# Mutations in a nanobody against the glycine cleavage system H protein

The target is a bacterial glycine cleavage system H protein; the sequence shown may be one domain of it.

Target sequence: MQIPEDLRYAQNHEWLRQTGDTVRLGISDFAQDALGDIVFVDLPEVGTSFSAGDTFGEVESTKSVSDVYCPIDATVSAVNGALDDAPELINADPYGEGWFIELTPGDGATLDGLMDAAAYREYTE

Starting nanobody, numbered sequentially from its first residue: EVQLVESGGGTVQPGGSLRLSCEVSGTGIRILKMGWDRQAPGKQRELVATIRRGGRTKYADSVKGRFAISRDKDKNTVYLEMNNLKPEDTAVYYCDVYVRSYVTGEFFDSWGQGTQVTVSS

Every structure and every binding outcome described here is a computer prediction, and nothing has been measured in a laboratory.

## Trial 1: Arg53His

What happens when Arg53, in CDR2 of the starting design, becomes histidine?

Result: Arg53His comes out far behind in the prediction, so the starting design remains the current lead. Arg53 forms a salt bridge with the target's Glu58, on a strand. The model cannot place His53 reliably, so no replacement contact can be described. A likely reason is charge: arginine is firmly positive, while histidine is mostly neutral at physiological pH and offers an acidic partner less.

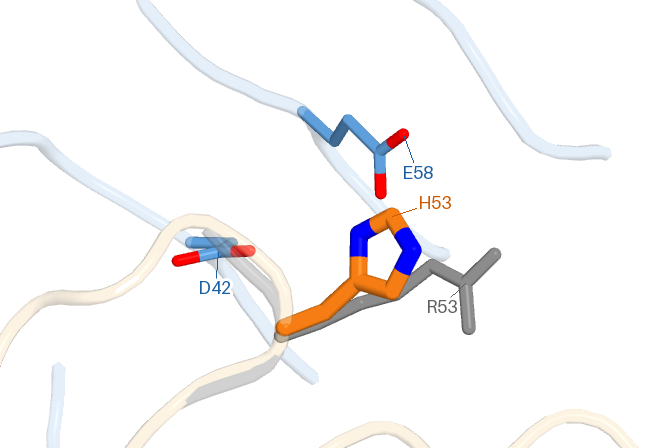
Close-up of Arg53His, with the old side chain in gray, the new one in orange and the target's Asp42 and Glu58 in blue. Here and below, any dashes link polar atoms that lie close in one sampled model; the discussion ignores those that don't recur across predictions.

## Trial 2: Phe107Val

Phe107 sits in CDR3. How does the design fare with valine there, still non-polar but smaller and without a ring?

Result: Phe107Val is predicted to bind worse, and the current lead stays as it was. Phe107 lies against two strand residues of the target, Val39 and Glu60. Val107 still touches Val39 but no longer reaches Glu60. The smaller side chain probably covers less of the target's surface.

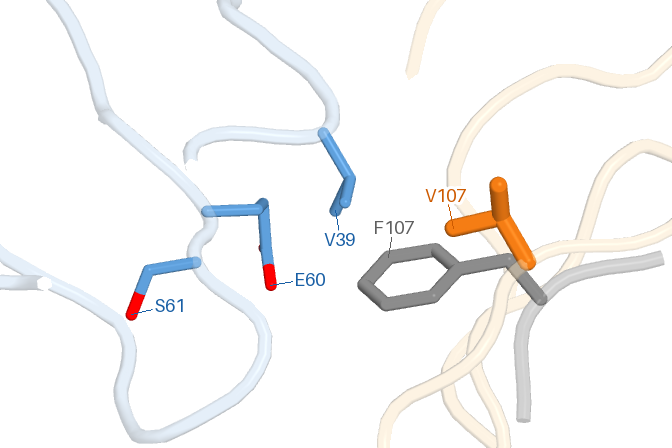
Close-up of Phe107Val beside the target's Val39, Glu60 and Ser61.

## Trial 3: Phe107Asn

What if the same CDR3 position carries asparagine, which is both small and polar?

Result: Phe107Asn is predicted to weaken binding greatly, and the current lead is unchanged. The phenylalanine's packing on the target's Val39 and Glu60 has no dependable successor, because the model does not settle on a position for Asn107. Asparagine's polar amide is probably a poor substitute for a greasy ring next to Val39.

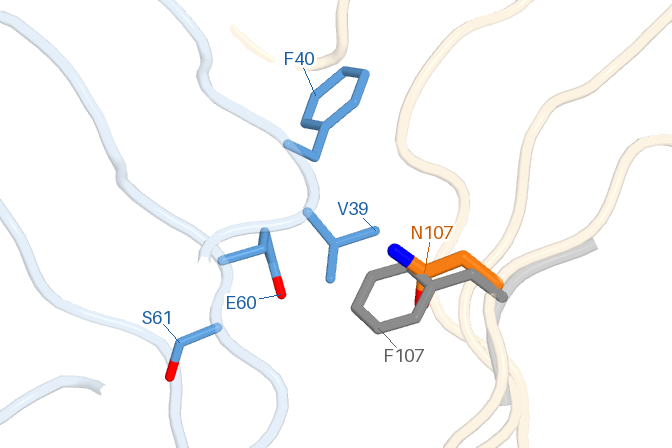
Close-up of Phe107Asn, the variant laid onto the earlier design's pose, with the target's Val39, Phe40, Glu60 and Ser61.

## Trial 4: Phe107Tyr

Tyrosine keeps the aromatic ring of Phe107 and adds a hydroxyl group. What does that one group do to the prediction?

Result: Phe107Tyr comes out far behind, and the starting design is still the current lead. Phe107 packs on the target's Val39 and Glu60, whereas the placement of Tyr107 is too uncertain to assign it any contacts. The added hydroxyl may be hard to accommodate in a spot that the plain ring fills, though without a trustworthy placement this remains tentative.

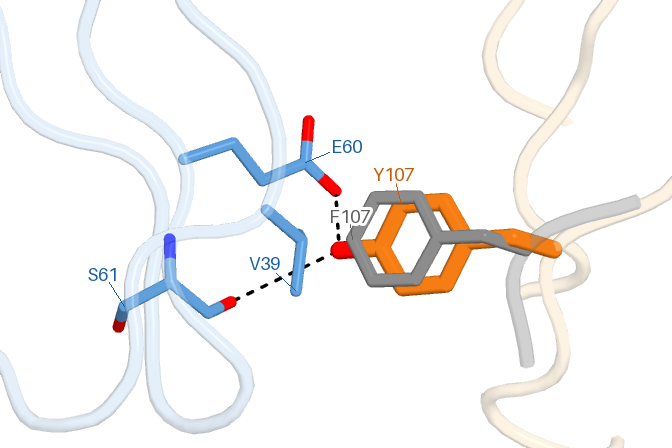
Close-up of Phe107Tyr beside the target's Val39, Glu60 and Ser61.

## Trial 5: Gly54Arg

Gly54, in CDR2, has no side chain. What changes when a long, positively charged arginine takes its place?

Result: Gly54Arg is predicted to strengthen binding and becomes the current lead. Gly54 offers the target only a backbone hydrogen bond to Asp42. Arg54 keeps that bond, and its side chain adds packing on Asp42, Phe56, Gly57 and Glu58, along with hydrogen bonds to Thr55 and to the backbone of Thr55 and Phe56. The neighboring Arg53 also gains a backbone hydrogen bond to Asp42. The likely benefit is reach: a long, charged side chain now covers a stretch of target that glycine left untouched, and two of the residues it packs on are acidic.

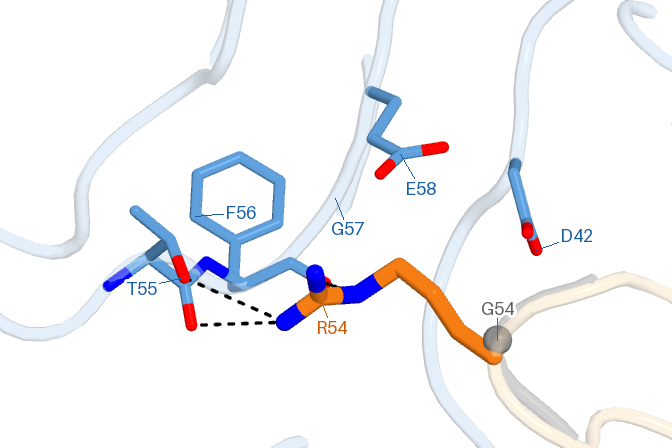
Close-up of Gly54Arg beside the target's Asp42, Thr55, Phe56, Gly57 and Glu58.

## Trial 6: Arg52Lys

With Arg54 in place, what does the prediction make of lysine for arginine at position 52, also in CDR2?

Result: Arg52Lys comes out ahead, and the design carrying both Gly54Arg and Arg52Lys is the new current lead. In the previous lead, Arg52 packs on the target's Phe40 and Asp42 and forms a salt bridge with Asp84, on a helix. Lys52 keeps all of this and adds a side-chain hydrogen bond to the backbone of Val41. Elsewhere, Arg54 gives up its hydrogen bond to Thr55. Lysine holds the same positive charge, which probably explains why the salt bridge survives; the extra hydrogen bond may account for some of the gain.

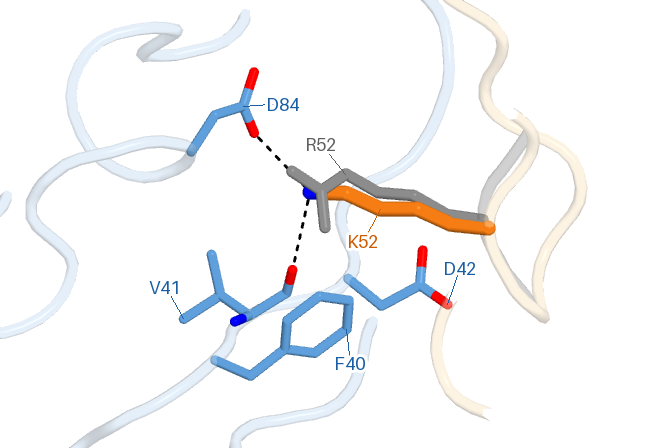
Close-up of Arg52Lys beside the target's Phe40, Val41, Asp42 and Asp84.

## Trial 7: Arg100Asn

Can a short, neutral asparagine stand in for Arg100 in CDR3?

Result: Arg100Asn is predicted to bind much worse, so the current lead holds. Arg100 makes a salt bridge with the target's Glu60, and its side chain hydrogen-bonds to the backbone of Ser61, Thr62 and Ser64. Asn100 has no position the model is sure of. Asparagine can form hydrogen bonds, but it carries no charge to pair with Glu60, which is the probable weakness.

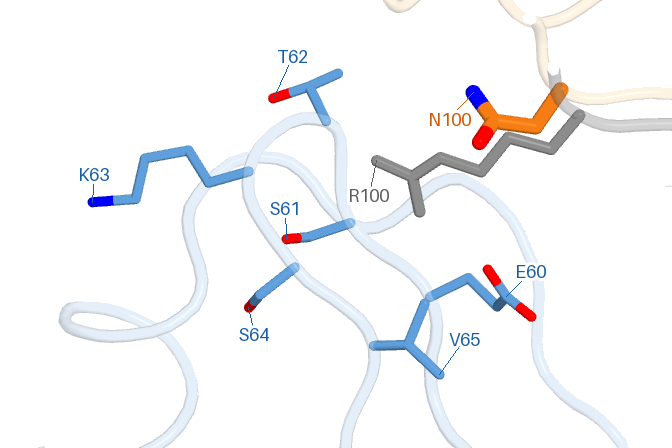
Close-up of Arg100Asn beside the target's Glu60, Ser61, Thr62, Lys63, Ser64 and Val65.

## Trial 8: Tyr98His

How does the design respond when Tyr98, in CDR3, becomes histidine, a smaller and more polar ring?

Result: Tyr98His is predicted to weaken binding greatly, and the current lead is kept. Tyr98 packs on the target's Phe40, and so does His98. The listed contact is therefore the same before and after, and it does not explain so large a drop. One possibility is that the smaller, more polar ring makes a poorer partner for the aromatic Phe40.

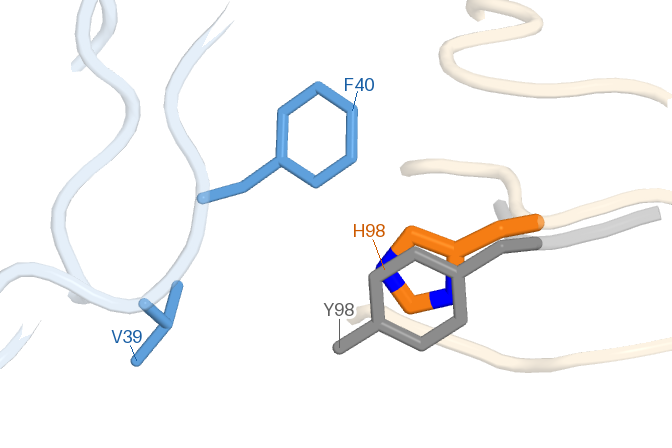
Close-up of Tyr98His beside the target's Val39 and Phe40.

## Trial 9: Arg56Val

Arg56 is another CDR2 arginine. What follows from replacing it with valine, which is short and uncharged?

Result: Arg56Val comes out behind in the prediction and is not carried forward. Arg56 packs on the target's Glu45, in a loop, and forms a salt bridge with Asp84. Val56 packs on Pro44 and Glu45, but the salt bridge is gone. Nearby, Arg54 loses its contacts with Phe56, and Thr57 loses its backbone hydrogen bond to Glu45. The missing positive charge opposite Asp84 is the simplest explanation.

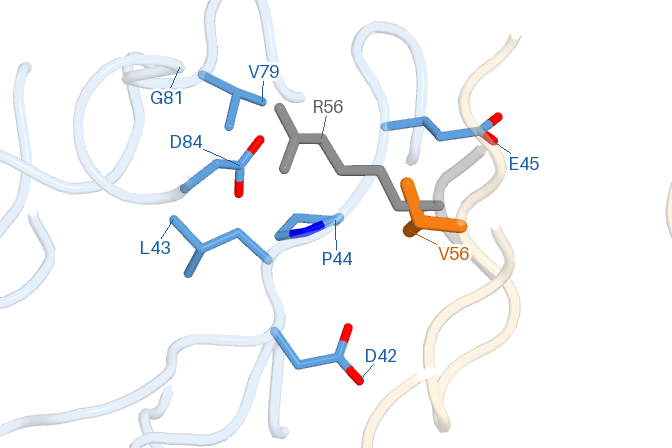
Close-up of Arg56Val beside the target's Asp42, Leu43, Pro44, Glu45, Val79, Gly81 and Asp84.

## Trial 10: Arg56Asn

Does the prediction differ if position 56 receives asparagine, which is neutral but able to form hydrogen bonds?

Result: Arg56Asn is predicted to bind worse, and the current lead stands. Asn56 still packs on the target's Glu45, and its side chain hydrogen-bonds to the backbone of Leu43 and Pro44. What disappears is the arginine's salt bridge with Asp84. The new hydrogen bonds apparently do not make up for the lost charge pairing.

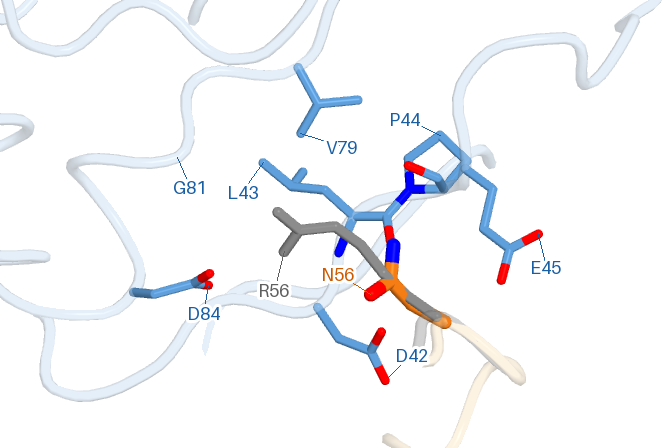
Close-up of Arg56Asn beside the target's Asp42, Leu43, Pro44, Glu45, Val79, Gly81 and Asp84.

## Trial 11: Arg100Tyr

Position 100 comes up again, this time with tyrosine. How does a large aromatic side chain do in place of Arg100?

Result: Arg100Tyr comes out far behind the current lead, which is retained. Arg100's salt bridge with the target's Glu60 and its hydrogen bonds to the backbone of Ser61, Thr62 and Ser64 are at stake, and the model finds no secure position for Tyr100. Tyrosine has bulk and a hydroxyl but, like asparagine, no positive charge for Glu60, which is the likely common thread.

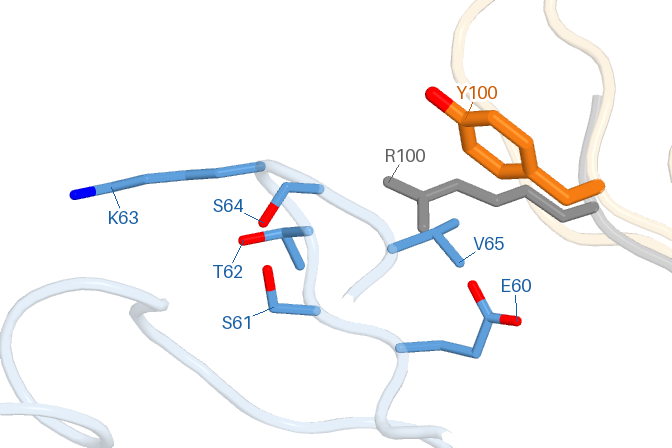
Close-up of Arg100Tyr beside the target's Glu60, Ser61, Thr62, Lys63, Ser64 and Val65.

## Trial 12: Leu32Phe

Leu32 lies in CDR1. What does exchanging it for phenylalanine, also non-polar but larger and aromatic, do?

Result: Leu32Phe is predicted to bind much worse, leaving the current lead in place. Leu32 packs on the target's Phe40 and Glu60. Phe32 gets no trustworthy placement, so its contacts are unknown. Both side chains are hydrophobic, so size or shape is the more likely problem: the bulkier ring may not fit where leucine does.

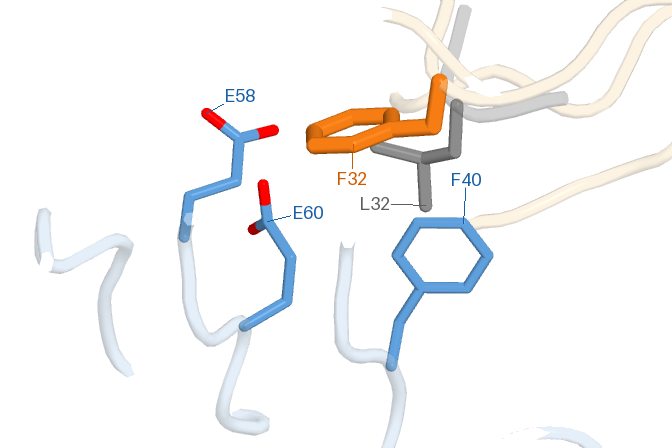
Close-up of Leu32Phe beside the target's Phe40, Glu58 and Glu60.

## Trial 13: Phe107Gly

What remains at position 107 if the side chain is removed altogether, with glycine in place of phenylalanine?

Result: Phe107Gly is predicted to weaken binding greatly, and the current lead does not change. The packing on the target's Val39 and Glu60 vanishes, and Gly107 makes no lasting contact with the target. Arg54, in CDR2, also loses its hydrogen bonds to the backbone of Thr55 and Phe56 and its packing on Glu58. Glycine simply has no side chain with which to cover Val39, which probably accounts for much of the loss.

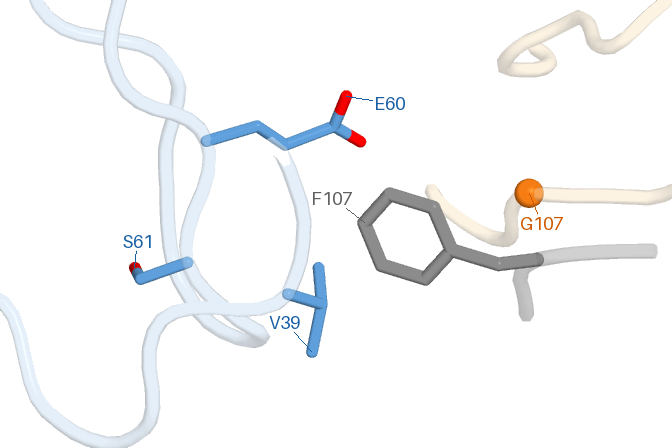
Close-up of Phe107Gly beside the target's Val39, Glu60 and Ser61.

## Trial 14: Phe107Tyr on the current lead

Tyrosine at position 107 was first tried on the starting design. What does it do now that Arg54 and Lys52 are present?

Result: Phe107Tyr again comes out far behind, and the current lead is kept. This time Tyr107 can be placed: it packs on the target's Val39 and hydrogen-bonds to Glu60. Other contacts fall away, however. Lys33 no longer packs on Phe40, Arg54 no longer packs on Glu58, and Arg100 loses its hydrogen bond to the backbone of Ser61. The polar hydroxyl gains a partner, yet accommodating it may disturb the surrounding contacts.

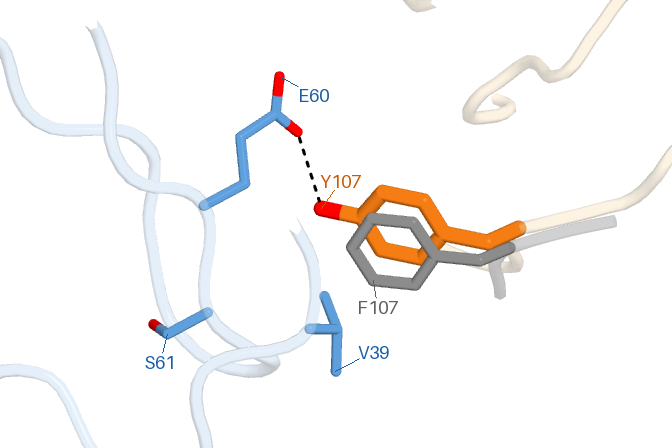
Close-up of Phe107Tyr on the current lead, beside the target's Val39, Glu60 and Ser61.

## Trial 15: Arg53Ser

How does the current lead fare with serine, small and neutral, at position 53 in CDR2?

Result: Arg53Ser is predicted to bind worse and is not carried forward. In the current lead, Arg53 has a backbone hydrogen bond to the target's Asp42 and a salt bridge with Glu58. Ser53 keeps the first and loses the second. Arg54's packing on Glu58 and Arg100's hydrogen bond to the backbone of Ser64 go as well. Loss of the positive charge facing Glu58 is a reasonable explanation.

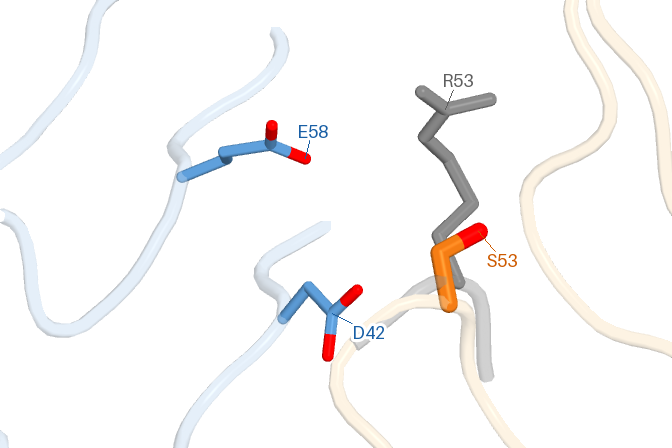
Close-up of Arg53Ser beside the target's Asp42 and Glu58.

## Trial 16: Arg56Leu

Leucine is longer than valine but equally uncharged. What does it do at position 56?

Result: Arg56Leu comes out behind in the prediction, so the current lead remains. Leu56 packs on the target's Glu45, as Arg56 does, but cannot form the salt bridge with Asp84. Thr57 also loses its backbone hydrogen bond to Glu45. As with valine and asparagine, the absent charge is the likely cause.

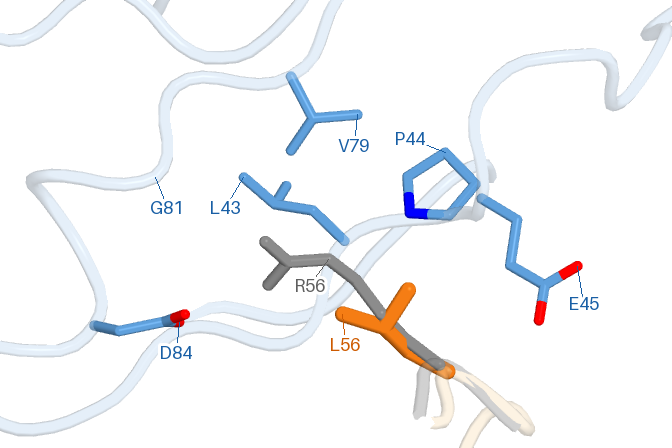
Close-up of Arg56Leu beside the target's Leu43, Pro44, Glu45, Val79, Gly81 and Asp84.

## Trial 17: Arg30Lys

Arg30, in CDR1, is positively charged. What is the effect of lysine, which keeps the charge in a different side chain?

Result: Arg30Lys is predicted to strengthen binding and becomes the current lead. Arg30 forms salt bridges with the target's Glu58 and Glu60 and packs on Glu60; Lys30 keeps both salt bridges but not the packing. Around it, Arg54 gains salt bridges with Asp42 and Glu58 and packing on Leu43, while Arg53 loses its own contacts with Asp42 and Glu58, and Lys52 no longer packs on Asp42. The kept charge fits the kept salt bridges, but the mixed gains and losses do not clearly explain the improvement.

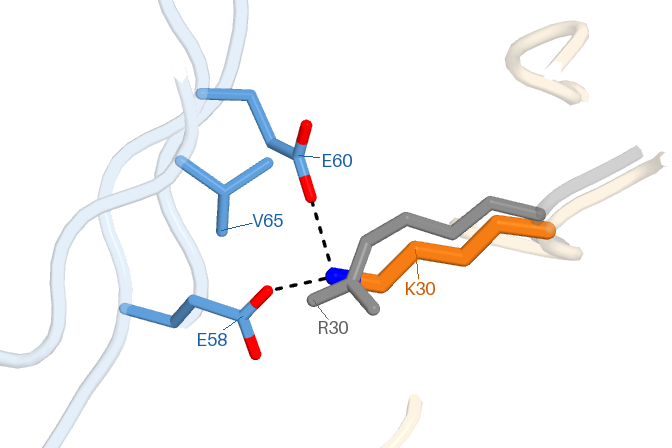
Close-up of Arg30Lys beside the target's Glu58, Glu60 and Val65.

## The overall best design

The best design carries three mutations, Gly54Arg, Arg52Lys and Arg30Lys, and is predicted to bind far better than the starting nanobody.

Final sequence: EVQLVESGGGTVQPGGSLRLSCEVSGTGIKILKMGWDRQAPGKQRELVATIKRRGRTKYADSVKGRFAISRDKDKNTVYLEMNNLKPEDTAVYYCDVYVRSYVTGEFFDSWGQGTQVTVSS

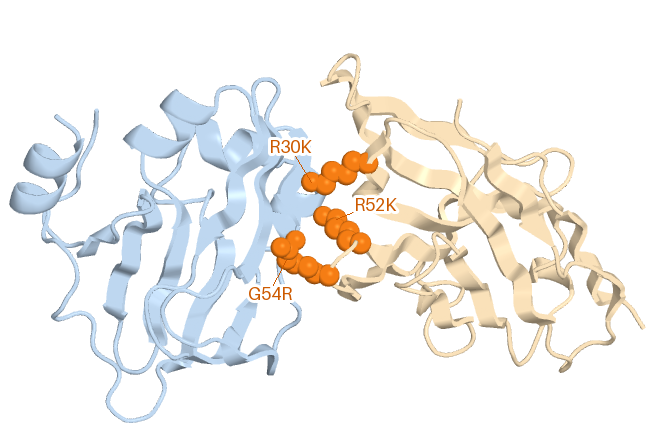
The whole final complex, with the target in pale blue, the binder in pale orange and the side chains that differ from the start as orange spheres.

## What this target wants from a binder

The predictions favor positive charge facing the target's acidic residues. Binder positions 30 and 52 do best with lysine, which holds salt bridges to Glu58 and Glu60 from position 30 and to Asp84 from position 52. Position 54 favors arginine over glycine; in the final model it reaches Asp42 and Glu58. Arginine is also preferred at position 100, opposite Glu60, and at position 56, opposite Asp84. Only uncharged replacements were tried at those two positions, so whether lysine would serve there is open.

Position 53 is less clear. Histidine and serine both fare worse than arginine, yet Arg53 has no listed contact in the final model.

The second need is a well-fitted non-polar surface. Position 107 favors phenylalanine against Val39 and Glu60: valine loses least, while asparagine, glycine and tyrosine all lose heavily. Position 32 favors leucine over phenylalanine, and position 98 favors tyrosine over histidine, both beside Phe40.

What the predictions advise against is removing charge at positions 56 and 100, adding polarity or cutting size at position 107, and assuming that a similar side chain will fit. Phenylalanine to tyrosine is a small change on paper, but at position 107 it is predicted to be costly in both designs where it was tried.